Side-chain substitutions in an antibody Fv designed against a transcriptional regulator

The target was a transcriptional regulator from Alphaproteobacteria, possibly a single domain of it: MLSGIQIKMARSALDWSLKDLADACGLSEKTIRRLESERMIQSTTVKTLTLVKSTLEAAGIEFLGTPDDRPGIRIGRPSSKCE

The starting Fv, with VH and VL each numbered sequentially, was: VH: EVQLVQSGPELKKPGASVKVSCKASGYTFTSYNMNWVRQAPGQGLEWMGWISTVTGRPTYADDFKGRFVFSLDTSVSTAYLQISSLKAEDTAVYYCERGGTGENWGQGTLVTVSS VL: DIQVTQSPSSLSASVGDRVTITCITSTDNPLRFNWYQQKPGKVPKLLISGASTLQPGVPSRFSGSGSGTDFTLTISSLQPEDVATYYCLQGYGIRATFGQGTKVEIK

A model of the two together, with the target as the first chain:
């Protein structure tokens, strides 16, 4: 589960605009803006959250913590691993 | 180990089409995007764009919007580059490169377009 | 798309010389900036990621730095095996652009 701030952190680390993330995901900017405003993203379908999360991970972001426990990111993912 | 194995060299006439494949192994295909890079003979590297292995949506650099199409077949962990209406200036080596850190490259596919 | 200006386009230096290659970008994003080495007939090899992070197995004579929009690859003591063409790559948004390349030769 992610918080909106974690999405915003990830997008900022990549230097992606709202439009960039929306285009990468095939979603609207309105959808991305709504997700980023939520402290705990539960109001969207699992599909939409999974899509945004996976898109940012495939671009090199690792998500850390949870909305209630030190929500954060790490820039970069381990190379050569399937986990 | 991570491997990207591309299809063999192609010799085509102007106006034809070509489809280059890039088969991935040694990792979860949908966890990393796929980049495409062109290198014309004696020239530098050109970043062509990428395709999301999560959504299948492509992003193209400005010079590659049009005749260049990225696609996927996730059932066989393969990315494709298709070039239509081939021109002589499309003669180049085409590389696939696994997104993320930029360290995993295919061996390249030479496409030669000649009358 | 942005322009990335790499200089020089070629250089010739002696073994042991300090070599400096520069890329000037239109964006200050070192986390999305890489250096690649391509030896003749070979695929490109990532040397440095994030402007300054040396990849495993890359000799310590290679180093990278960035200041604003100016990024530099330095070879502290050129060796014969360093004959190659070097490219920078700048990511920006969901896109990226290579520099034109710098061909490095001995002598």
């Amino acid at each position: 589960m992610l918080s909106g701030i974690q999405i915003k952190m990830a997008r900022s680390a990549l230097d992606w605009s709202l439009k960039d993330l929306a285009d990468a995901c095939g979603l609207s900017e309105k959808t991305i803006r709504r997700l980023e405003s939520e402290r705990m993203i539960q109001s969207t379908t699992v599909k939409t959250l999974t899509l945004v999360k996976s898109t940012l991970e495939a671009a090199g972001i690792e998500f850390l913590g949870t909305p209630d426990d030190r929500p954060g990111i790490r820039i970069g993912r381990p190379s050569s691993k399937c986990e | 180990e991570v491997q990207l194995v591309q299809s063999g060299p192609e010799l085509k006439k102007p106006g034809a089409s070509v489809k280059v494949s890039c088969k991935a192994s040694g990792y979860t295909f949908t966890s990393y995007n796929m980049n495409w890079v062109r290198q014309a003979p004696g020239q530098g590297l050109e970043w062509m764009g990428w395709i999301s292995t999560v959504t299948g949506r492509p992003t193209y650099a400005d010079d590659f919007k049009g005749r260049f199409v990225f696609s996927l077949d996730t059932s066989v962990s393969t990315a494709y580059l298709q070039i239509s209406s081939l021109k002589a200036e499309d003669t180049a080596v085409y590389y696939c490169e696994r997104g993320g850190t930029g360290e995993n490259w295919g061996q390249g596919t030479l496409v030669t377009v000649s009358s | 798309d942005i322009q990335v200006t790499q200089s020089p386009s070629s250089l010739s230096a002696s073994v042991g010389d300090r070599v400096t290659i520069t890329c000037i970008t239109s964006t200050d994003n070192p986390l999305r900036f890489n250096w690649y080495q391509q030896k003749p007939g070979k695929v490109p090899k990532l040397l440095i990621s994030g402007a300054s992070t040396l990849q495993p197995g890359v000799p310590s004579r290679f180093s990278g730095s960035g200041s604003g929009t100016d990024f530099t690859l330095t070879i502290s003591s050129l060796q014969p095996e360093d004959v190659a063409t070097y490219y920078c790559l700048q990511g920006y948004g969901i896109r990226a652009t290579f520099g034109q390349g710098t061909k490095v030769e001995i002598k």

All structures and outcomes described here came from computational prediction, and none was tested experimentally.

When G to T at VL position 93 was applied, predicted binding persisted essentially unchanged, so the starting design remained the running best. In CDR-L3, G93 had made a backbone hydrogen bond to target W16, whereas threonine only grazed W16 and A59. New contacts elsewhere, including a salt bridge from VL R95 to target D20, may have compensated.

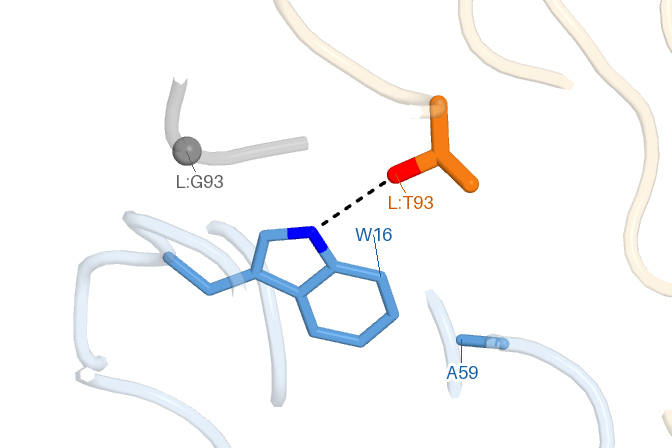
VL G93T near target W16 and A59, with the old binder overlaid on the new pose; close-ups show old side chains in gray, new ones in orange and target residues in blue. Throughout, dashed lines are the polar contacts of just the one model drawn; the discussion ignores those that don't recur across predictions.

The variant with S to Y at VH position 31 and R to A at VL position 32 was predicted to be a far weaker binder than the running best. VH S31 had hydrogen-bonded through its backbone to target R77, and VL R32 to the backbone of target L14. No reliable binding arrangement emerged, and either substitution could have been responsible.

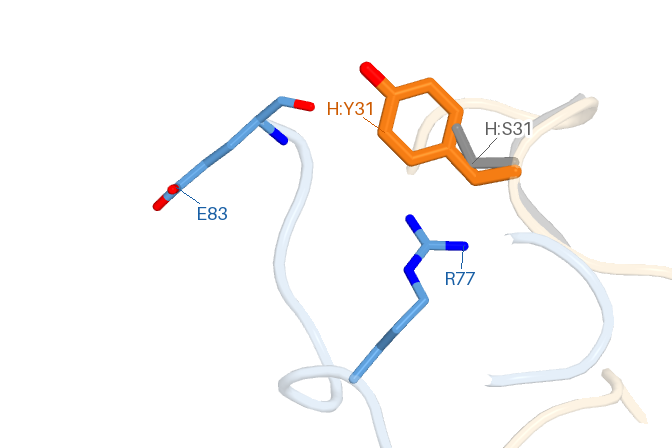
VH S31Y, overlaid on the earlier pose, with target R77 and E83.

Introduced into CDR-H1, Y to F at VH position 32 was a neutral change for predicted binding and was not kept. Phenylalanine still lay against target R77 but, lacking the hydroxyl, lost the hydrogen bond to the backbone of target P78. That bond appeared dispensable.

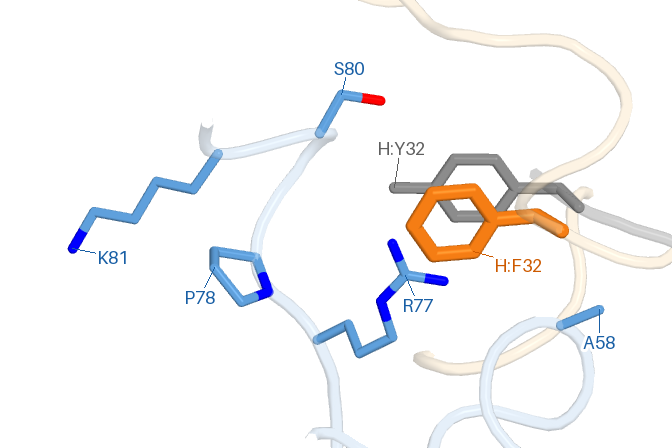
VH Y32F with target A58, R77, P78, S80 and K81.

With G to D at VH position 26 and T to F at VH position 28 in place, predicted binding fell sharply. Neither original residue had touched the target consistently, so lost contacts could not explain why the variant failed to dock convincingly. Glycine permits unusual backbone angles, and a change in the shape of CDR-H1 was one possibility.

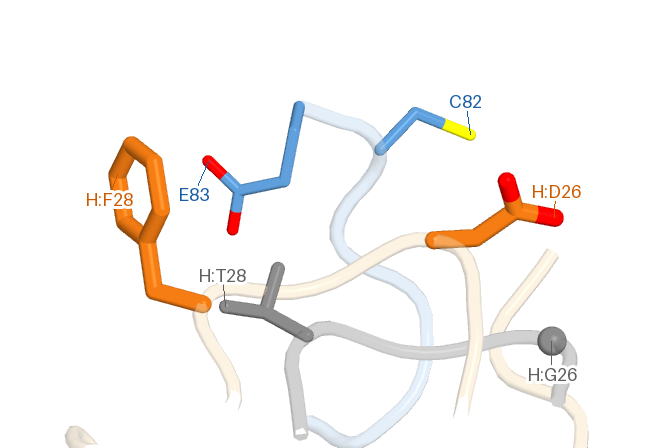
VH G26D and T28F with target C82 and E83.

Predicted binding by the variant with G to M at VH position 26 and G to K at VL position 93 trailed that of the running best. VH M26 had no stable target contact, while VL K93 kept the backbone bond to target W16 and added packing against D15. These contacts did not account for the decline, though both substitutions removed a flexible glycine.

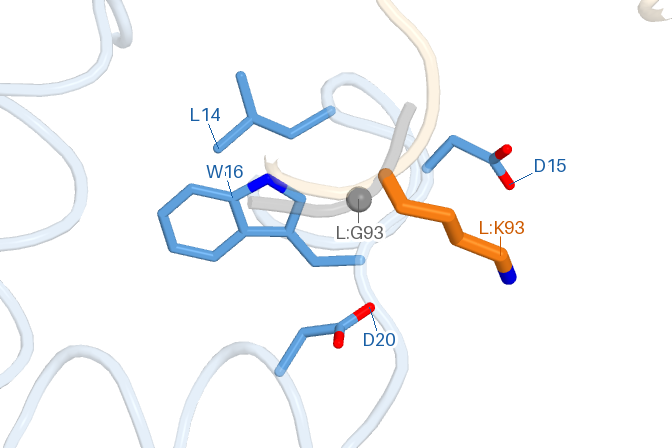
VL G93K with target L14, D15, W16 and D20.

When T to P at VH position 28 and R to K at VL position 32 were applied, modelled binding weakened greatly. The complex could not be placed with confidence. Lysine retains the positive charge but lacks the guanidinium group, so it may not have reproduced the bond to the target L14 backbone. Proline could equally have distorted CDR-H1.

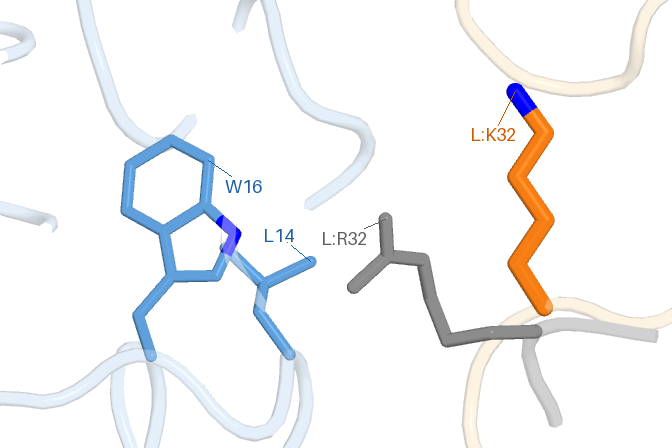
VL R32K, overlaid on the earlier pose, with target L14 and W16.

The variant with G to F at VH position 100 was a stronger predicted binder and became the running best. This CDR-H3 glycine had made no lasting target contact, whereas phenylalanine packed against target A59. Covering that small nonpolar side chain apparently outweighed the loss of two hydrogen bonds, from VH N33 to target A58 and from VH E103 to target S79.

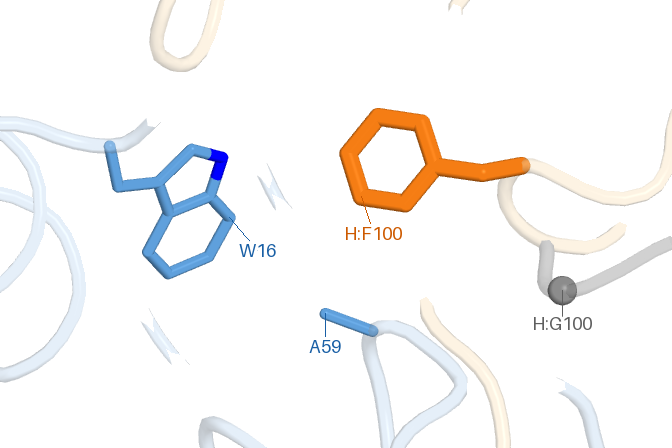
VH G100F with target W16 and A59.

Introduced together, Y to R at VH position 27 and F to Y at VH position 100 were neutral for predicted binding and were not kept. Position 27 only brushed the target's tail before and after. VH Y100 moved off target A59 and onto G60, I75 and G76. VH N33 regained hydrogen bonding to target A58, but VH W50 and T55 lost packing, suggesting an even trade.

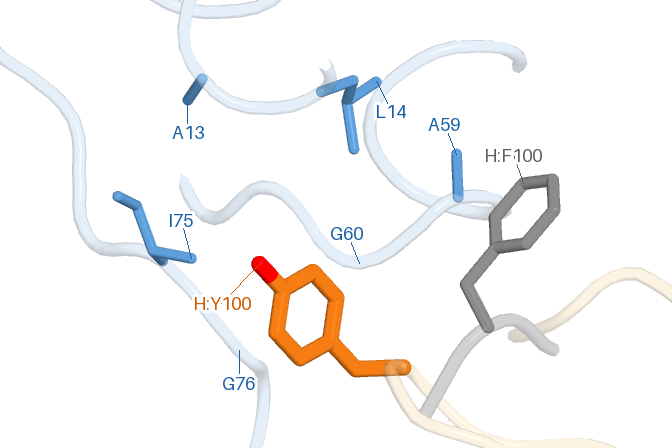
VH F100Y with target A13, L14, A59, G60, I75 and G76, the old binder overlaid on the new pose.

With S to W at VH position 31 and R to S at VL position 32 in place, computed binding dropped steeply. No dependable model of the complex emerged. Serine was probably too short to reach target L14, and tryptophan may have crowded target R77. Each replacement of VL R32 had coincided with such a collapse, but always alongside a CDR-H1 substitution.

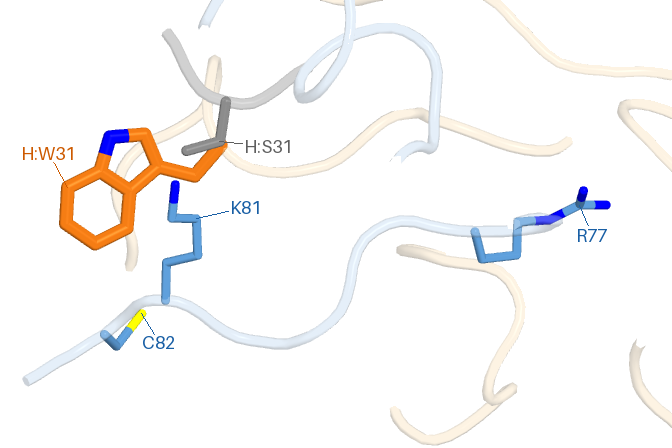
VH S31W with target R77, K81 and C82.

Predicted binding by the variant with Y to Q at VH position 32 and R to H at VH position 98 resembled that of the running best, which was retained. VH Y32 by now only skimmed target A58, R77 and P78, and glutamine did much the same with the first two. Neither residue at position 98 engaged the target steadily, so there was probably little to lose.

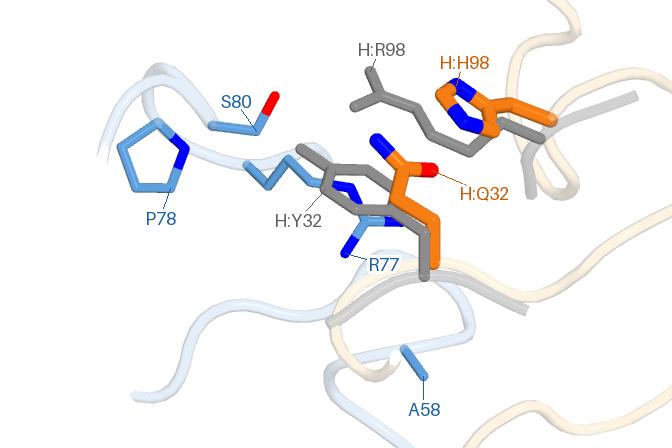
VH Y32Q and R98H with target A58, R77, P78 and S80.

When V to N at VH position 54 and I to W at VL position 94 were applied, expected binding weakened drastically. VH V54 had rested against target S54, and VL I94 against target W16 and D20. The variant found no credible position on the target. Added polarity at the first site or excess bulk at the second could have spoiled the fit.

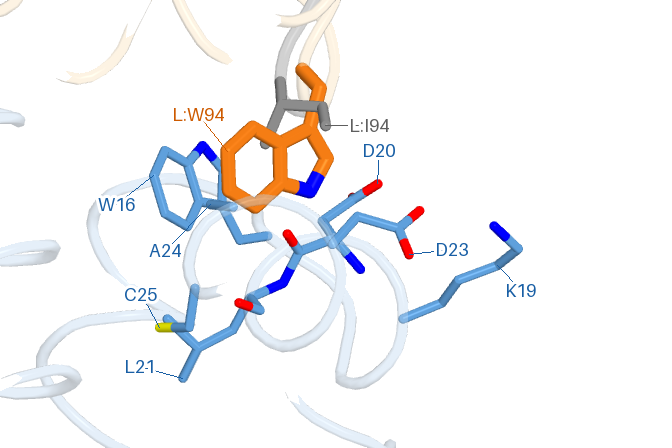
VL I94W, overlaid on the earlier pose, with target W16, K19, D20, L21, D23, A24 and C25.

The variant with R to Q at VH position 57 and N to D at VL position 29 was a weaker predicted binder than the running best. VH Q57 still touched target G26 but lost arginine's hydrogen bond to the D23 backbone. VL N29 had hydrogen-bonded to and packed against target D15, where aspartate instead brought two negative charges together. Both changes plausibly contributed.

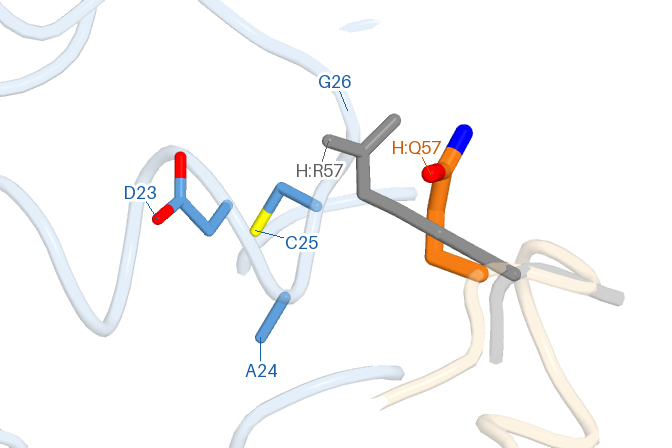
VH R57Q with target D23, A24, C25 and G26.

Introduced together, S to R at VH position 31 and Y to R at VL position 92 were an improvement for predicted binding, giving a new running best. VH R31 kept the backbone bond to target R77, despite bringing like charges close. VL R92 lightly touched the oppositely charged target D15, where tyrosine had made no regular contact. These contacts explained little, so the gain may have been indirect: VH W50 now packed against target W16, and VH T55 hydrogen-bonded to the target A24 backbone.

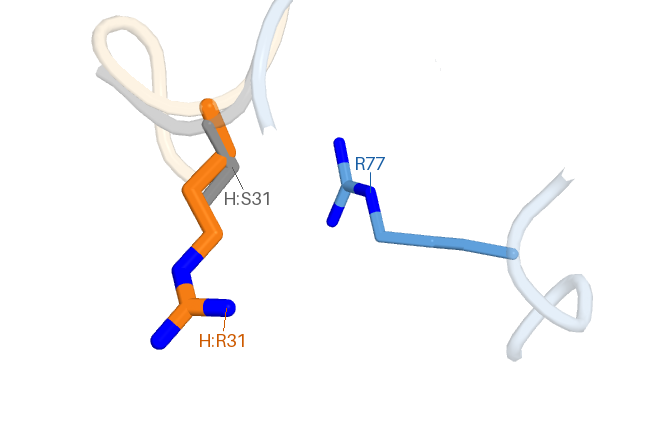
VH S31R with target R77.

With T to S at VL position 53 and I to K at VL position 94 in place, predicted binding stayed level, and neither was kept. Position 53 remained out of steady contact. VL K94 preserved the packing against target W16 and D20 and added salt bridges to D20 and D23. Losses elsewhere, including VH F100 against target A59 and the VL R32 bond to target L14, may have cancelled the benefit.

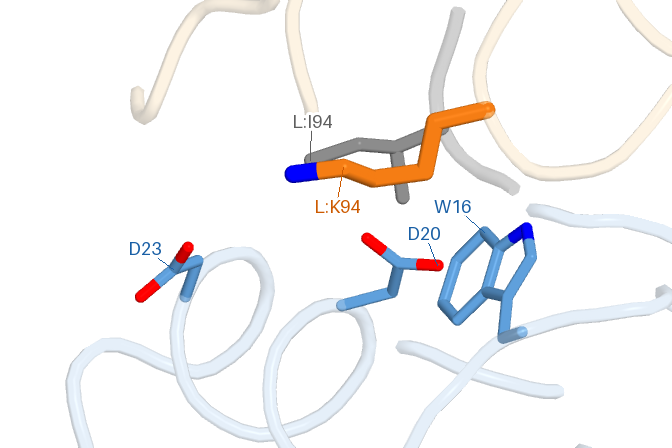
VL I94K with target W16, D20 and D23.

Predicted binding by the variant with F to G at VH position 100 and R to Y at VL position 92 fell short of the running best. These reversions removed the packing of VH F100 against target A59, G60 and R77, and the light touch of VL R92 on target D15. The result agreed with the earlier gain from filling position 100, without isolating it.

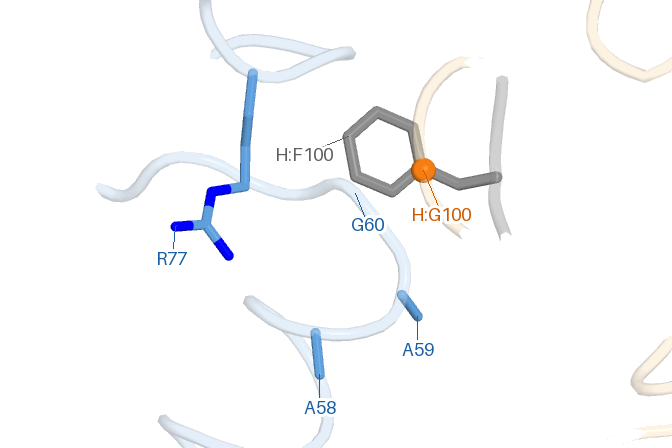
VH F100G with target A58, A59, G60 and R77.

When F to A at VH position 100 was applied alone, modelled binding held about steady, and phenylalanine was retained. Alanine only grazed target A58, A59 and G60, while VL R32 gained packing against target L14. The ring was therefore not essential. Even a methyl group might have sufficed, perhaps by making the loop less flexible than glycine did.

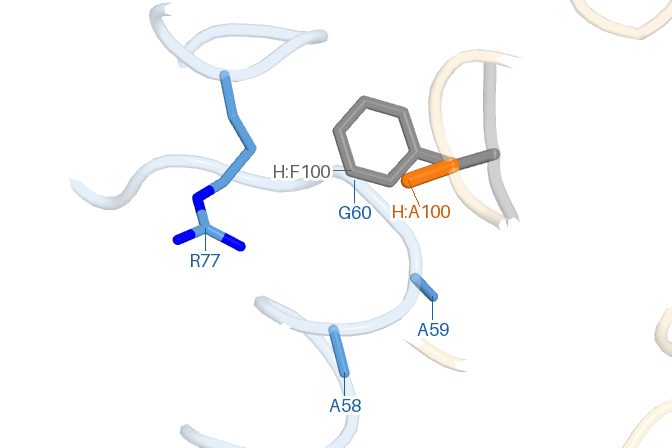
VH F100A with target A58, A59, G60 and R77.

The variant with F to N at VH position 100 and I to L at VL position 94 was a stronger predicted binder and became the running best. VH N100 gave up target R77 but kept packing against A59 and G60, and added a hydrogen bond to the A58 backbone. An amide suits the exposed carbonyls at a helix end like this one. VL L94 contacted target W16 and D20 as isoleucine had. The new bond was a plausible source of the gain, although the substitutions were not separated.

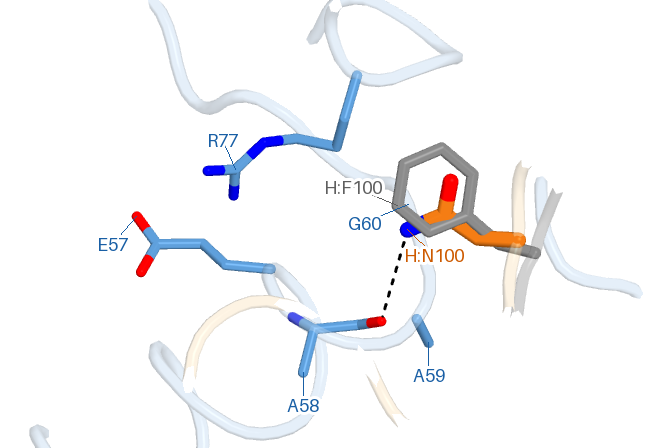
VH F100N with target E57, A58, A59, G60 and R77.

This variant was the best overall, with a confidently modelled interface and far better predicted binding than the starting design. It carried VH S31R and G100N, and VL Y92R and I94L: VH: EVQLVQSGPELKKPGASVKVSCKASGYTFTRYNMNWVRQAPGQGLEWMGWISTVTGRPTYADDFKGRFVFSLDTSVSTAYLQISSLKAEDTAVYYCERGNTGENWGQGTLVTVSS VL: DIQVTQSPSSLSASVGDRVTITCITSTDNPLRFNWYQQKPGKVPKLLISGASTLQPGVPSRFSGSGSGTDFTLTISSLQPEDVATYYCLQGRGLRATFGQGTKVEIK

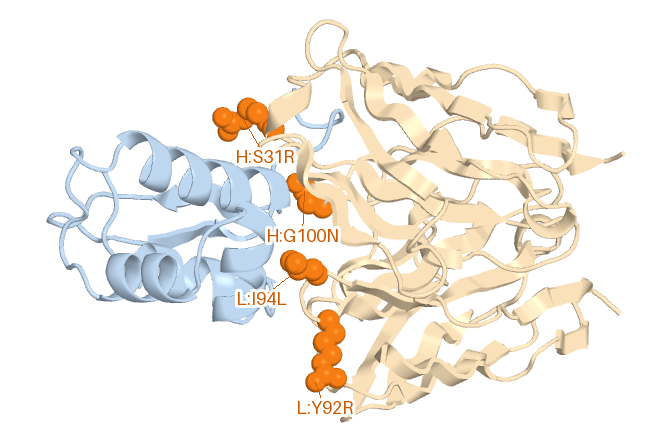
The whole final complex, with the target in pale blue, the binder in pale orange and side chains that differ from the start as orange spheres.

Against this target, the predictions favored covering the helix end at A58 to G60. VH position 100 did better with a side chain than with glycine, and the best design used asparagine there, joining VH N33 in hydrogen bonding to the target A58 backbone. Around target L14 to D20, they favored VL R32 for its bond to L14, a neutral amide at VL 29 beside D15, glycine at VL 93, and leucine, isoleucine or lysine at VL 94 against W16 and D20.

In CDR-H2, the favored design kept W50, V54 and T55 packed against target W16, S54 and C25 respectively, with VH R57 bonding to the target D23 backbone. Arginines at VH 31 and VL 92 helped as a pair, while VH 32 was tolerant.

The predictions argued against replacing VL R32, VH G26 or VH T28, large aromatics at VH 31 or VL 94, asparagine at VH 54, glutamine at VH 57, and an acid facing target D15. Each warning came from paired substitutions, so individual blame remained uncertain.